The target is an HTH MarR-type domain-containing protein from Paenibacillus.

Target sequence: MDHQISLDMLMDTYNQLEQKLTNYRIKAFVDHLRKYDLTLNQFAILTKVQREGPCLSVHLAQYLEIKAASITYLVDSLEQRGYVTRLDNPEDRRSHRITLTDKGNDVLYIPEMDQSVKEQFEHLDEEDKEMVYLSIRLLNRKLK

Starting minibinder: MKSQEEKVRELVQRLREYYGPGIEELLQEYFDRIKEADDEEAARIRRSAAEILSEAFGLGPARLRKLMEQ

Predicted complex (target, then binder):
Amino acid sequence: MDHQISLDMLMDTYNQLEQKLTNYRIKAFVDHLRKYDLTLNQFAILTKVQREGPCLSVHLAQYLEIKAASITYLVDSLEQRGYVTRLDNPEDRRSHRITLTDKGNDVLYIPEMDQSVKEQFEHLDEEDKEMVYLSIRLLNRKLK
Amino acid sequence: MKSQEEKVRELVQRLREYYGPGIEELLQEYFDRIKEADDEEAARIRRSAAEILSEAFGLGPARLRKLMEQ
Repeated sequence: MDHQISLDMLMDTYNQLEQKLTNYRIKAFVDHLRKYDLTLNQFAILTKVQREGPCLSVHLAQYLEIKAASITYLVDSLEQRGYVTRLDNPEDRRSHRITLTDKGNDVLYIPEMDQSVKEQFEHLDEEDKEMVYLSIRLLNRKLK
Repeated sequence: MKSQEEKVRELVQRLREYYGPGIEELLQEYFDRIKEADDEEAARIRRSAAEILSEAFGLGPARLRKLMEQ
């Protein structure tokens, strides 16, 4: 009597929802990369530099698990296209600091990822939207 | 004994089943590198891919890491 919905049922339902929302975001992300002709590795360089500030190229190669020649090629492409600037490291002239330009920062903004999820909720009628809203609101209040 | 190519095919099927077809395109370069790698290097590439997807666009890391490591 106490549990008509088990924790396993609850988690399975949550995982299915998470999977669906993630799939919409992945599609929007892939479309974004195609639009700007960026590879995942190039995009990852931009996000890494955005989060951590100027990065040494050797650390970017380690992060991506690629060779030094490969990171040089990727950074050259990004610099030529205006996404990053390569600066000499005054402490070690053989290492390079990679910094993000305004254009590089702008390409990291992907409103379509949130919009693709929002569009799935726009199909709900008002009764269903209210039920979903109250359920999510309850979760937000109960989870710390 | 499974080849790296066969292991990658199975990985692609697991990821695609969970995340949809977009994940396959997104990770194609990583799958290609894993096919050419020994077991230790392949494991490092899988962890790197999971880290990059988690940090670059916010995929939940626990499920992704589990799928990558099977």

All structures and changes in binding described here were computed, not measured.

The first round made the binder mutation Tyr19→His in helix 1, where the tyrosine rested on target Thr22 and Ile26. Set against the starting design, the mutant was predicted to underperform it by a wide margin. Histidine kept Ile26 and hydrogen-bonded to target Asn23, but left Thr22. The smaller, more polar ring probably covered this patch less well.

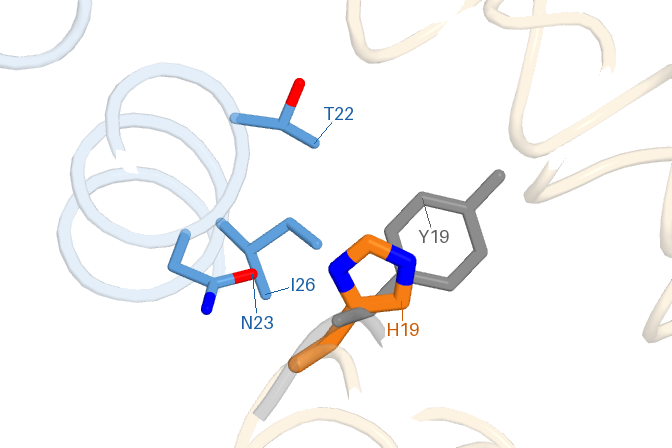
Tyr19→His beside target Thr22, Asn23 and Ile26, with the old side chain gray, the new one orange and target residues blue. Throughout, dashed lines are the polar contacts of just the one model drawn; only those that persist from model to model count as bonds in the text.

Phe57→Leu, in helix 3, replaced a ring that lay against target Ile26, Phe29 and Met113. The prediction was that it improved binding, and it became the current lead. Leucine gave up Met113 but held the other two and added a backbone hydrogen bond with target Arg25, while binder Ala56 reached target Phe29 and Phe43. A smaller hydrophobic group may have let the helix settle closer.

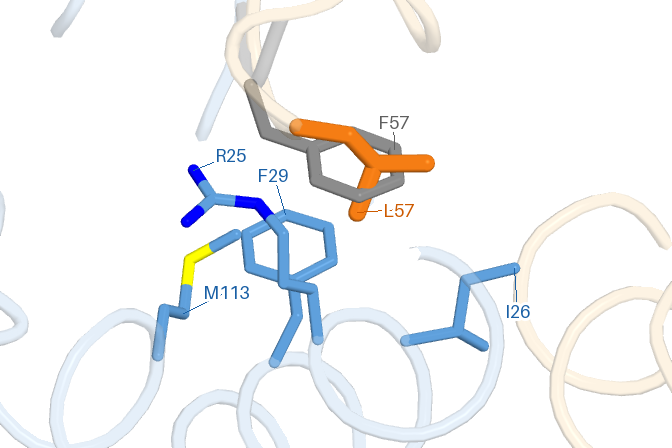
Phe57→Leu among target Arg25, Ile26, Phe29 and Met113.

Gly60→Asn altered a loop residue with no lasting target contact. With the current lead as reference, the computed result was equivalent. Asparagine also stayed clear, and a new salt bridge between binder Arg63 and target Glu18 brought no evident gain.

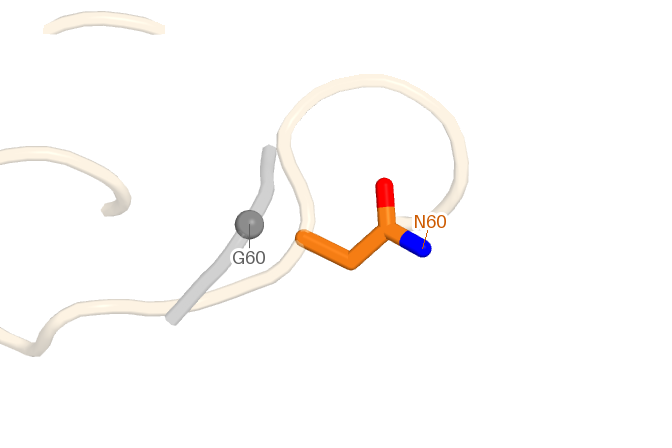
Gly60→Asn, with no target residue near enough to draw.

Next came Tyr19→Asn/Glu55→Arg/Arg63→Gln. Besides the Tyr19 patch, this involved Glu55, which touched target Thr47, Arg51 and Tyr63, and Arg63, which hydrogen-bonded to target Asn15. The set was predicted to fall far below the current lead, and no reliable binding arrangement emerged. Losing the tyrosine ring and placing a positive charge near target Arg51 were both plausible, though inseparable, causes.

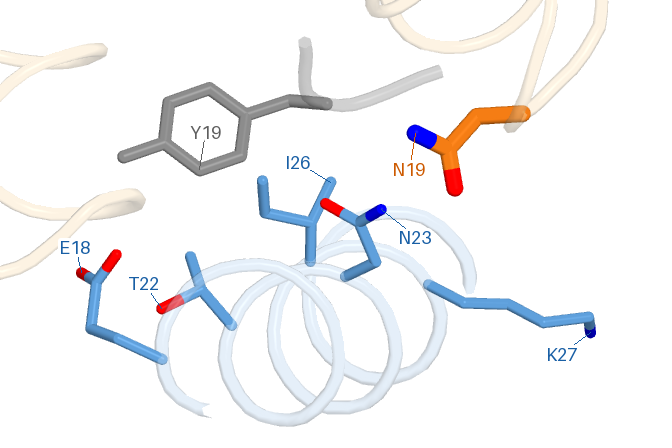
Tyr19→Asn laid onto the earlier design's pose, near target Glu18, Thr22, Asn23, Ile26 and Lys27.

In Glu29→Asp/Tyr30→Gln/Ala56→Asn, the first two residues, on helix 2, had hydrogen-bonded to target Asn41, and the alanine had touched target Phe29 and Phe43. Together the mutations probably strengthened binding, according to the model, and all were carried into the current lead. Asp29 and Gln30 still bonded to Asn41, while Asn56 lay against target Ala44 and Thr47 and hydrogen-bonded to the latter. An amide would suit that threonine's hydroxyl, but no single mutation could be credited.

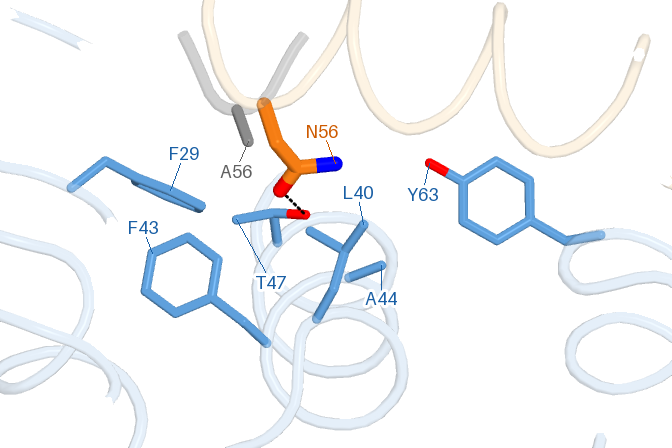
Ala56→Asn amid target Phe29, Leu40, Phe43, Ala44, Thr47 and Tyr63.

Tyr18→Arg/Asn56→Ala/Leu57→Phe replaced a tyrosine lying on target Gln19 and reverted the residues facing target Thr47 and Ile26. Relative to the current lead, the prediction was worse. Arg18 formed a salt bridge with target Glu18, but the hydrogen bonds to target Thr47 and Arg25 disappeared. The reversions may have outweighed the new charge pair.

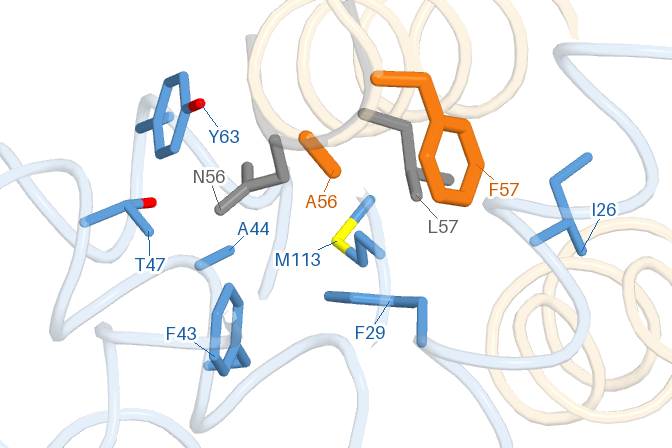
Leu57→Phe/Asn56→Ala near target Ile26, Phe29, Phe43, Ala44 and Thr47.

Glu17→Ala/Glu55→Ala/Gly60→Asn combined the loop mutation with removal of two glutamates, which had a backbone hydrogen bond with target Gln19 and a hydrogen bond to target Tyr63, respectively. The variant was predicted to match the current lead. The alanines only grazed the target, suggesting that those bonds contributed little.

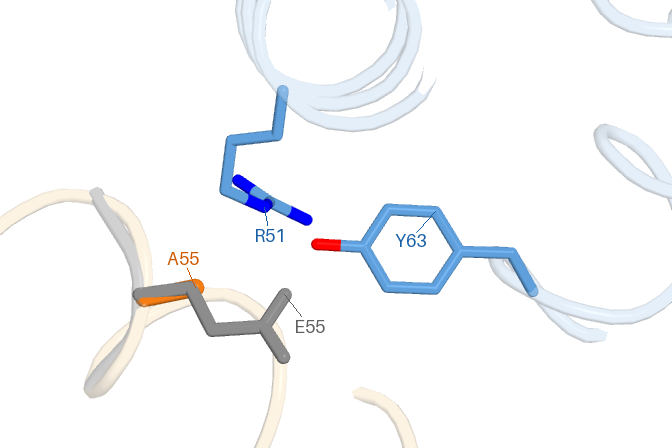
Glu55→Ala opposite target Arg51 and Tyr63.

Ser3→Thr/Glu5→Arg/Lys35→Ala changed residues that made no persistent target contact. In the calculation, it made no appreciable difference to binding. The replacements also stayed off the interface, which likely explained why even a charge reversal was tolerated.

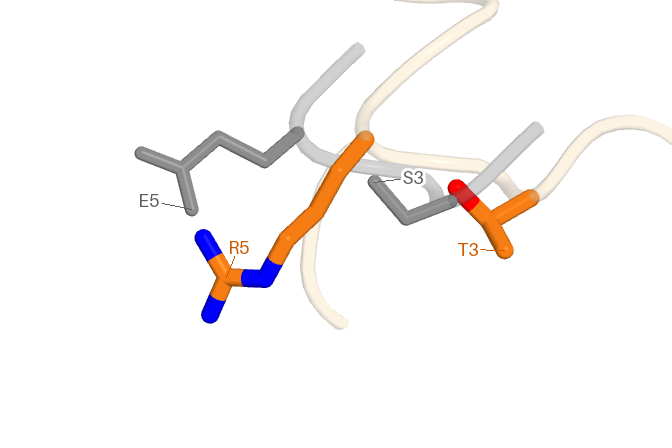
Ser3→Thr/Glu5→Arg, with no target residue within drawing range.

The following round tried Tyr18→Ile/Leu27→Glu/Ile52→Phe. Tyr18 lay on target Gln19, Leu27 brushed target Leu40, and Ile52 nestled among target Leu40, Tyr63 and Leu64. Compared with the current lead, the computed outcome was far worse, with no dependable placement of the binder. Phenylalanine may have crowded the isoleucine's site, or glutamate may have disturbed the binder's own packing. The loss of Tyr18 could also have mattered.

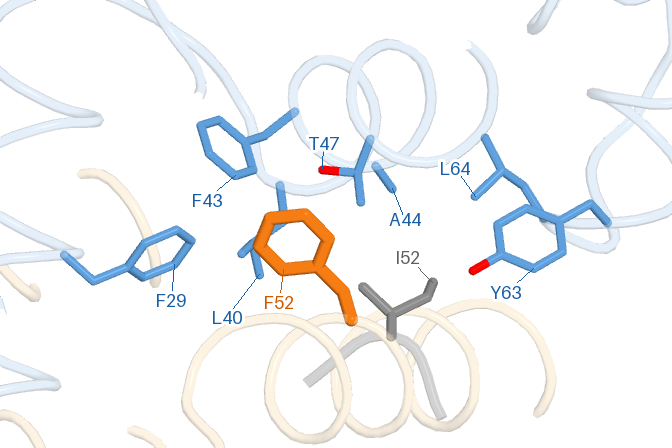
Ile52→Phe with surrounding target residues, including Leu40, Tyr63 and Leu64.

Gln13→Ala/Gln28→Arg/Glu55→Ala changed two glutamines without stable target contacts, along with the glutamate bonded to target Tyr63. Its predicted standing was level with the current lead. Positions 13 and 28 remained uninvolved, and Ala55 scarcely reached the target, so the glutamate again appeared dispensable.

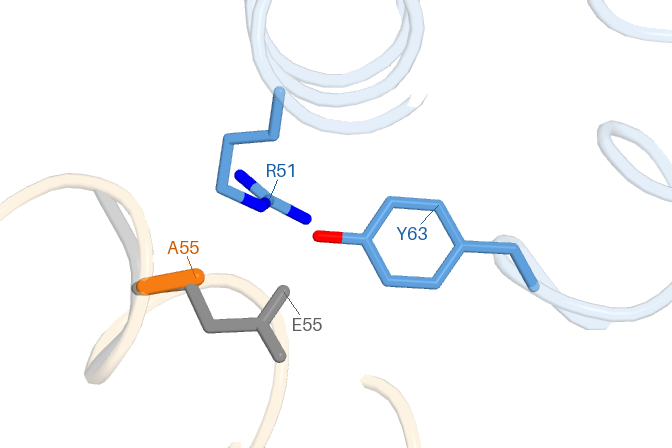
Glu55→Ala near target Arg51 and Tyr63.

Leu26→Ala shortened a helix 2 side chain that packed against target Phe29 and Val30. The mutation was predicted to impair binding. Alanine touched target Leu40 instead and lost both former partners, presumably because a methyl group could not fill the same hydrophobic space.

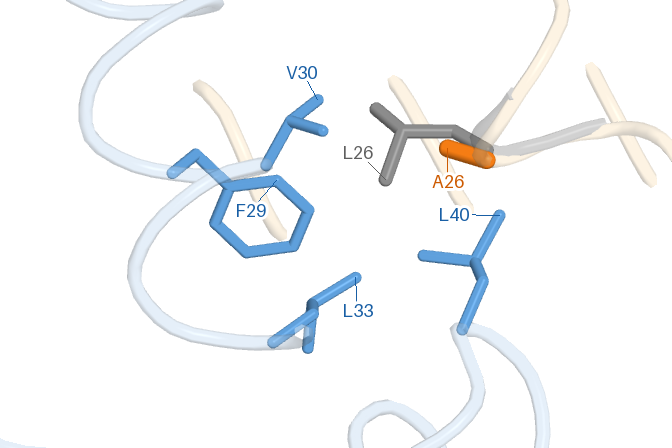
Leu26→Ala facing target Phe29, Val30, Leu33 and Leu40.

Glu17→His revisited the helix 1 residue joined to target Gln19 by a backbone hydrogen bond. Against the current lead, the modelled result was equivalent. Histidine preserved the bond and, taken with the earlier alanine, suggested that this side chain mattered little.

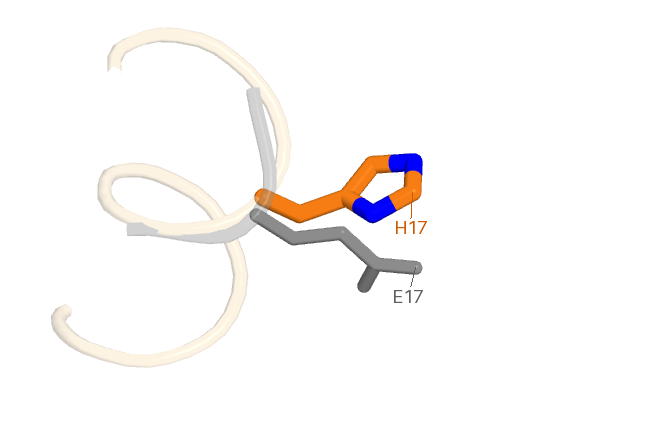
Glu17→His, with no target residue close enough to show.

Ile45→Arg/Ser48→Met/Asn56→Met fell along helix 3. Ile45 had no regular target partner, Ser48 hydrogen-bonded to the backbone of target Tyr63 and touched target Glu65, and Asn56 bonded to target Thr47. The set was predicted to trail the current lead badly. The binder shifted, with Arg45 reaching target Asn41 and Leu74, Met48 lying on target Leu64 and Glu65, and Met56 on target Phe29. The hydrogen bonds from positions 48 and 56 were gone, and binder Leu26 left Phe29. The longer side chains may together have displaced the helix.

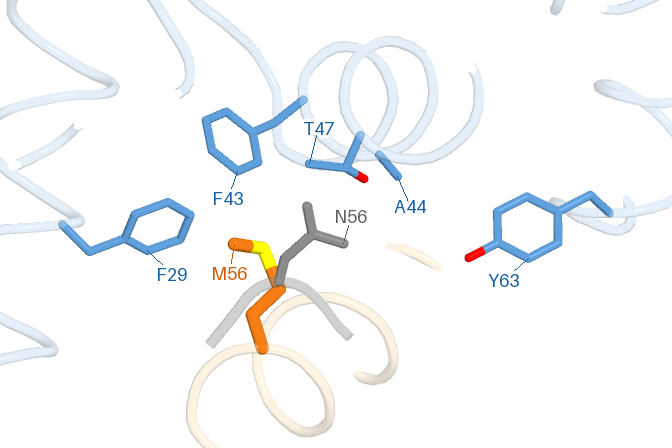
Asn56→Met among target Phe29, Phe43, Ala44, Thr47 and Tyr63.

In Glu25→Asp/Leu53→Ala/Arg63→Tyr, the glutamate had formed a salt bridge with target Arg34, the leucine had skimmed target Leu40, and the arginine had skimmed target Asn15 and Glu18. The model indicated that binding probably weakened. Asp25 kept the bridge, while Ala53 and Tyr63 made no sustained contact. Binder Arg33 and Leu59 also slipped off target Ile66 and Ile26, respectively, but these changes did not single out a cause.

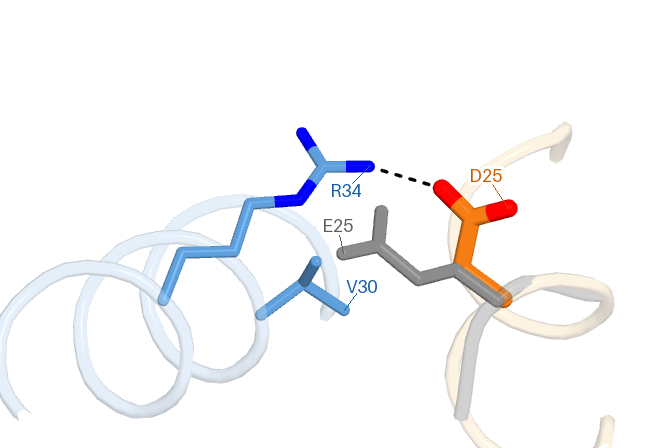
Glu25→Asp beside target Val30 and Arg34.

Tyr19→Lys/Gln30→Leu/Leu57→Glu altered the tyrosine on target Thr22 and Ile26, the glutamine bonded to target Asn41, and the leucine on target Ile26 and Phe29. With the current lead as reference, the prediction was far worse, and no trustworthy complex was obtained. Charges facing a hydrophobic patch were a likely cause, though leucine's inability to replace the glutamine's hydrogen bond may have contributed.

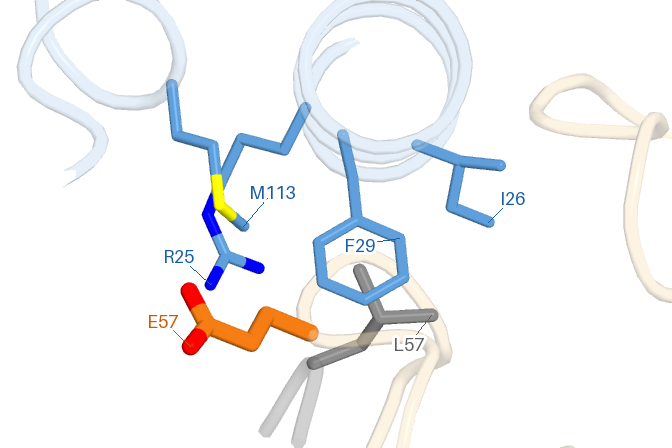
Leu57→Glu laid onto the earlier design's pose, near target Arg25, Ile26, Phe29 and Met113.

Glu36→Ala removed a helix 2 charge that had no consistent target partner. The mutant was predicted to perform on a par with the current lead. Alanine made no steady contact either, as expected for a position outside the interface.

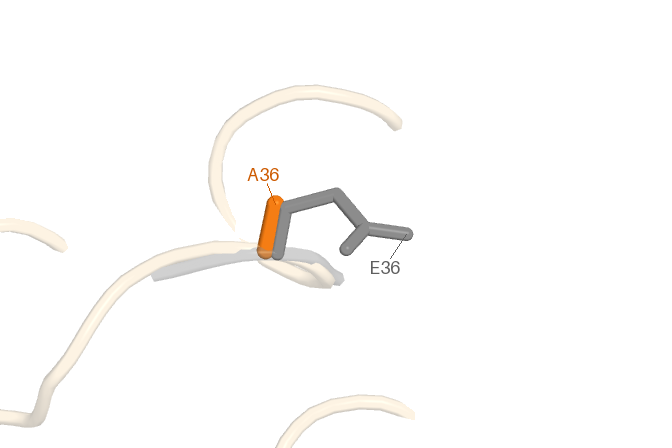
Glu36→Ala, with no target residue near enough to appear.

The best design overall carried Glu29→Asp/Tyr30→Gln/Ala56→Asn/Phe57→Leu. It was predicted to bind far better than the starting design, with a confidently modelled interface.

Final minibinder: MKSQEEKVRELVQRLREYYGPGIEELLQDQFDRIKEADDEEAARIRRSAAEILSENLGLGPARLRKLMEQ

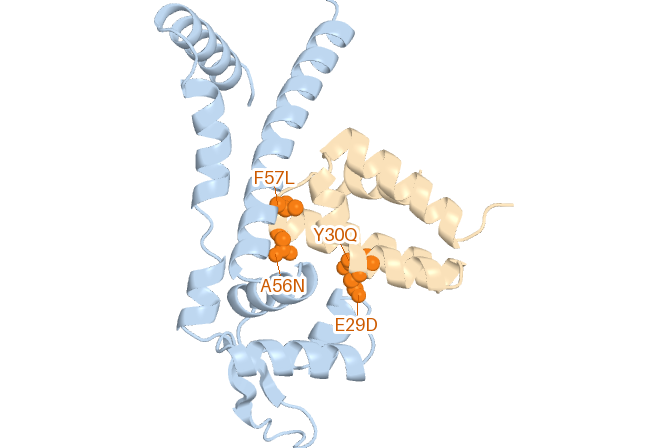
The final complex, with the target pale blue, the binder pale orange and side chains differing from the start as orange spheres.

On this target, the predictions favored well-fitted nonpolar cover over target Thr22, Ile26, Phe29 and Val30. Single mutations supported tyrosine over histidine at binder position 19, leucine over alanine at 26, and leucine over phenylalanine at 57. Binder Ile52 covered target Leu40, Tyr63 and Leu64, although it was never changed alone.

Around this core, the predictions favored compact polar side chains, on the evidence of combined mutations. Binder Asp29 and Gln30 met target Asn41, Asn56 met target Thr47, and Ser48 met the backbone of target Tyr63. Binder positions 3, 5, 13, 17, 28, 35, 36, 55 and 60 tolerated the replacements tried. The changes to avoid, by these predictions, were smaller polar or charged residues at 19, a truncated side chain at 26 and, less certainly, a charge at 57 or added bulk at 48, 52 and 56.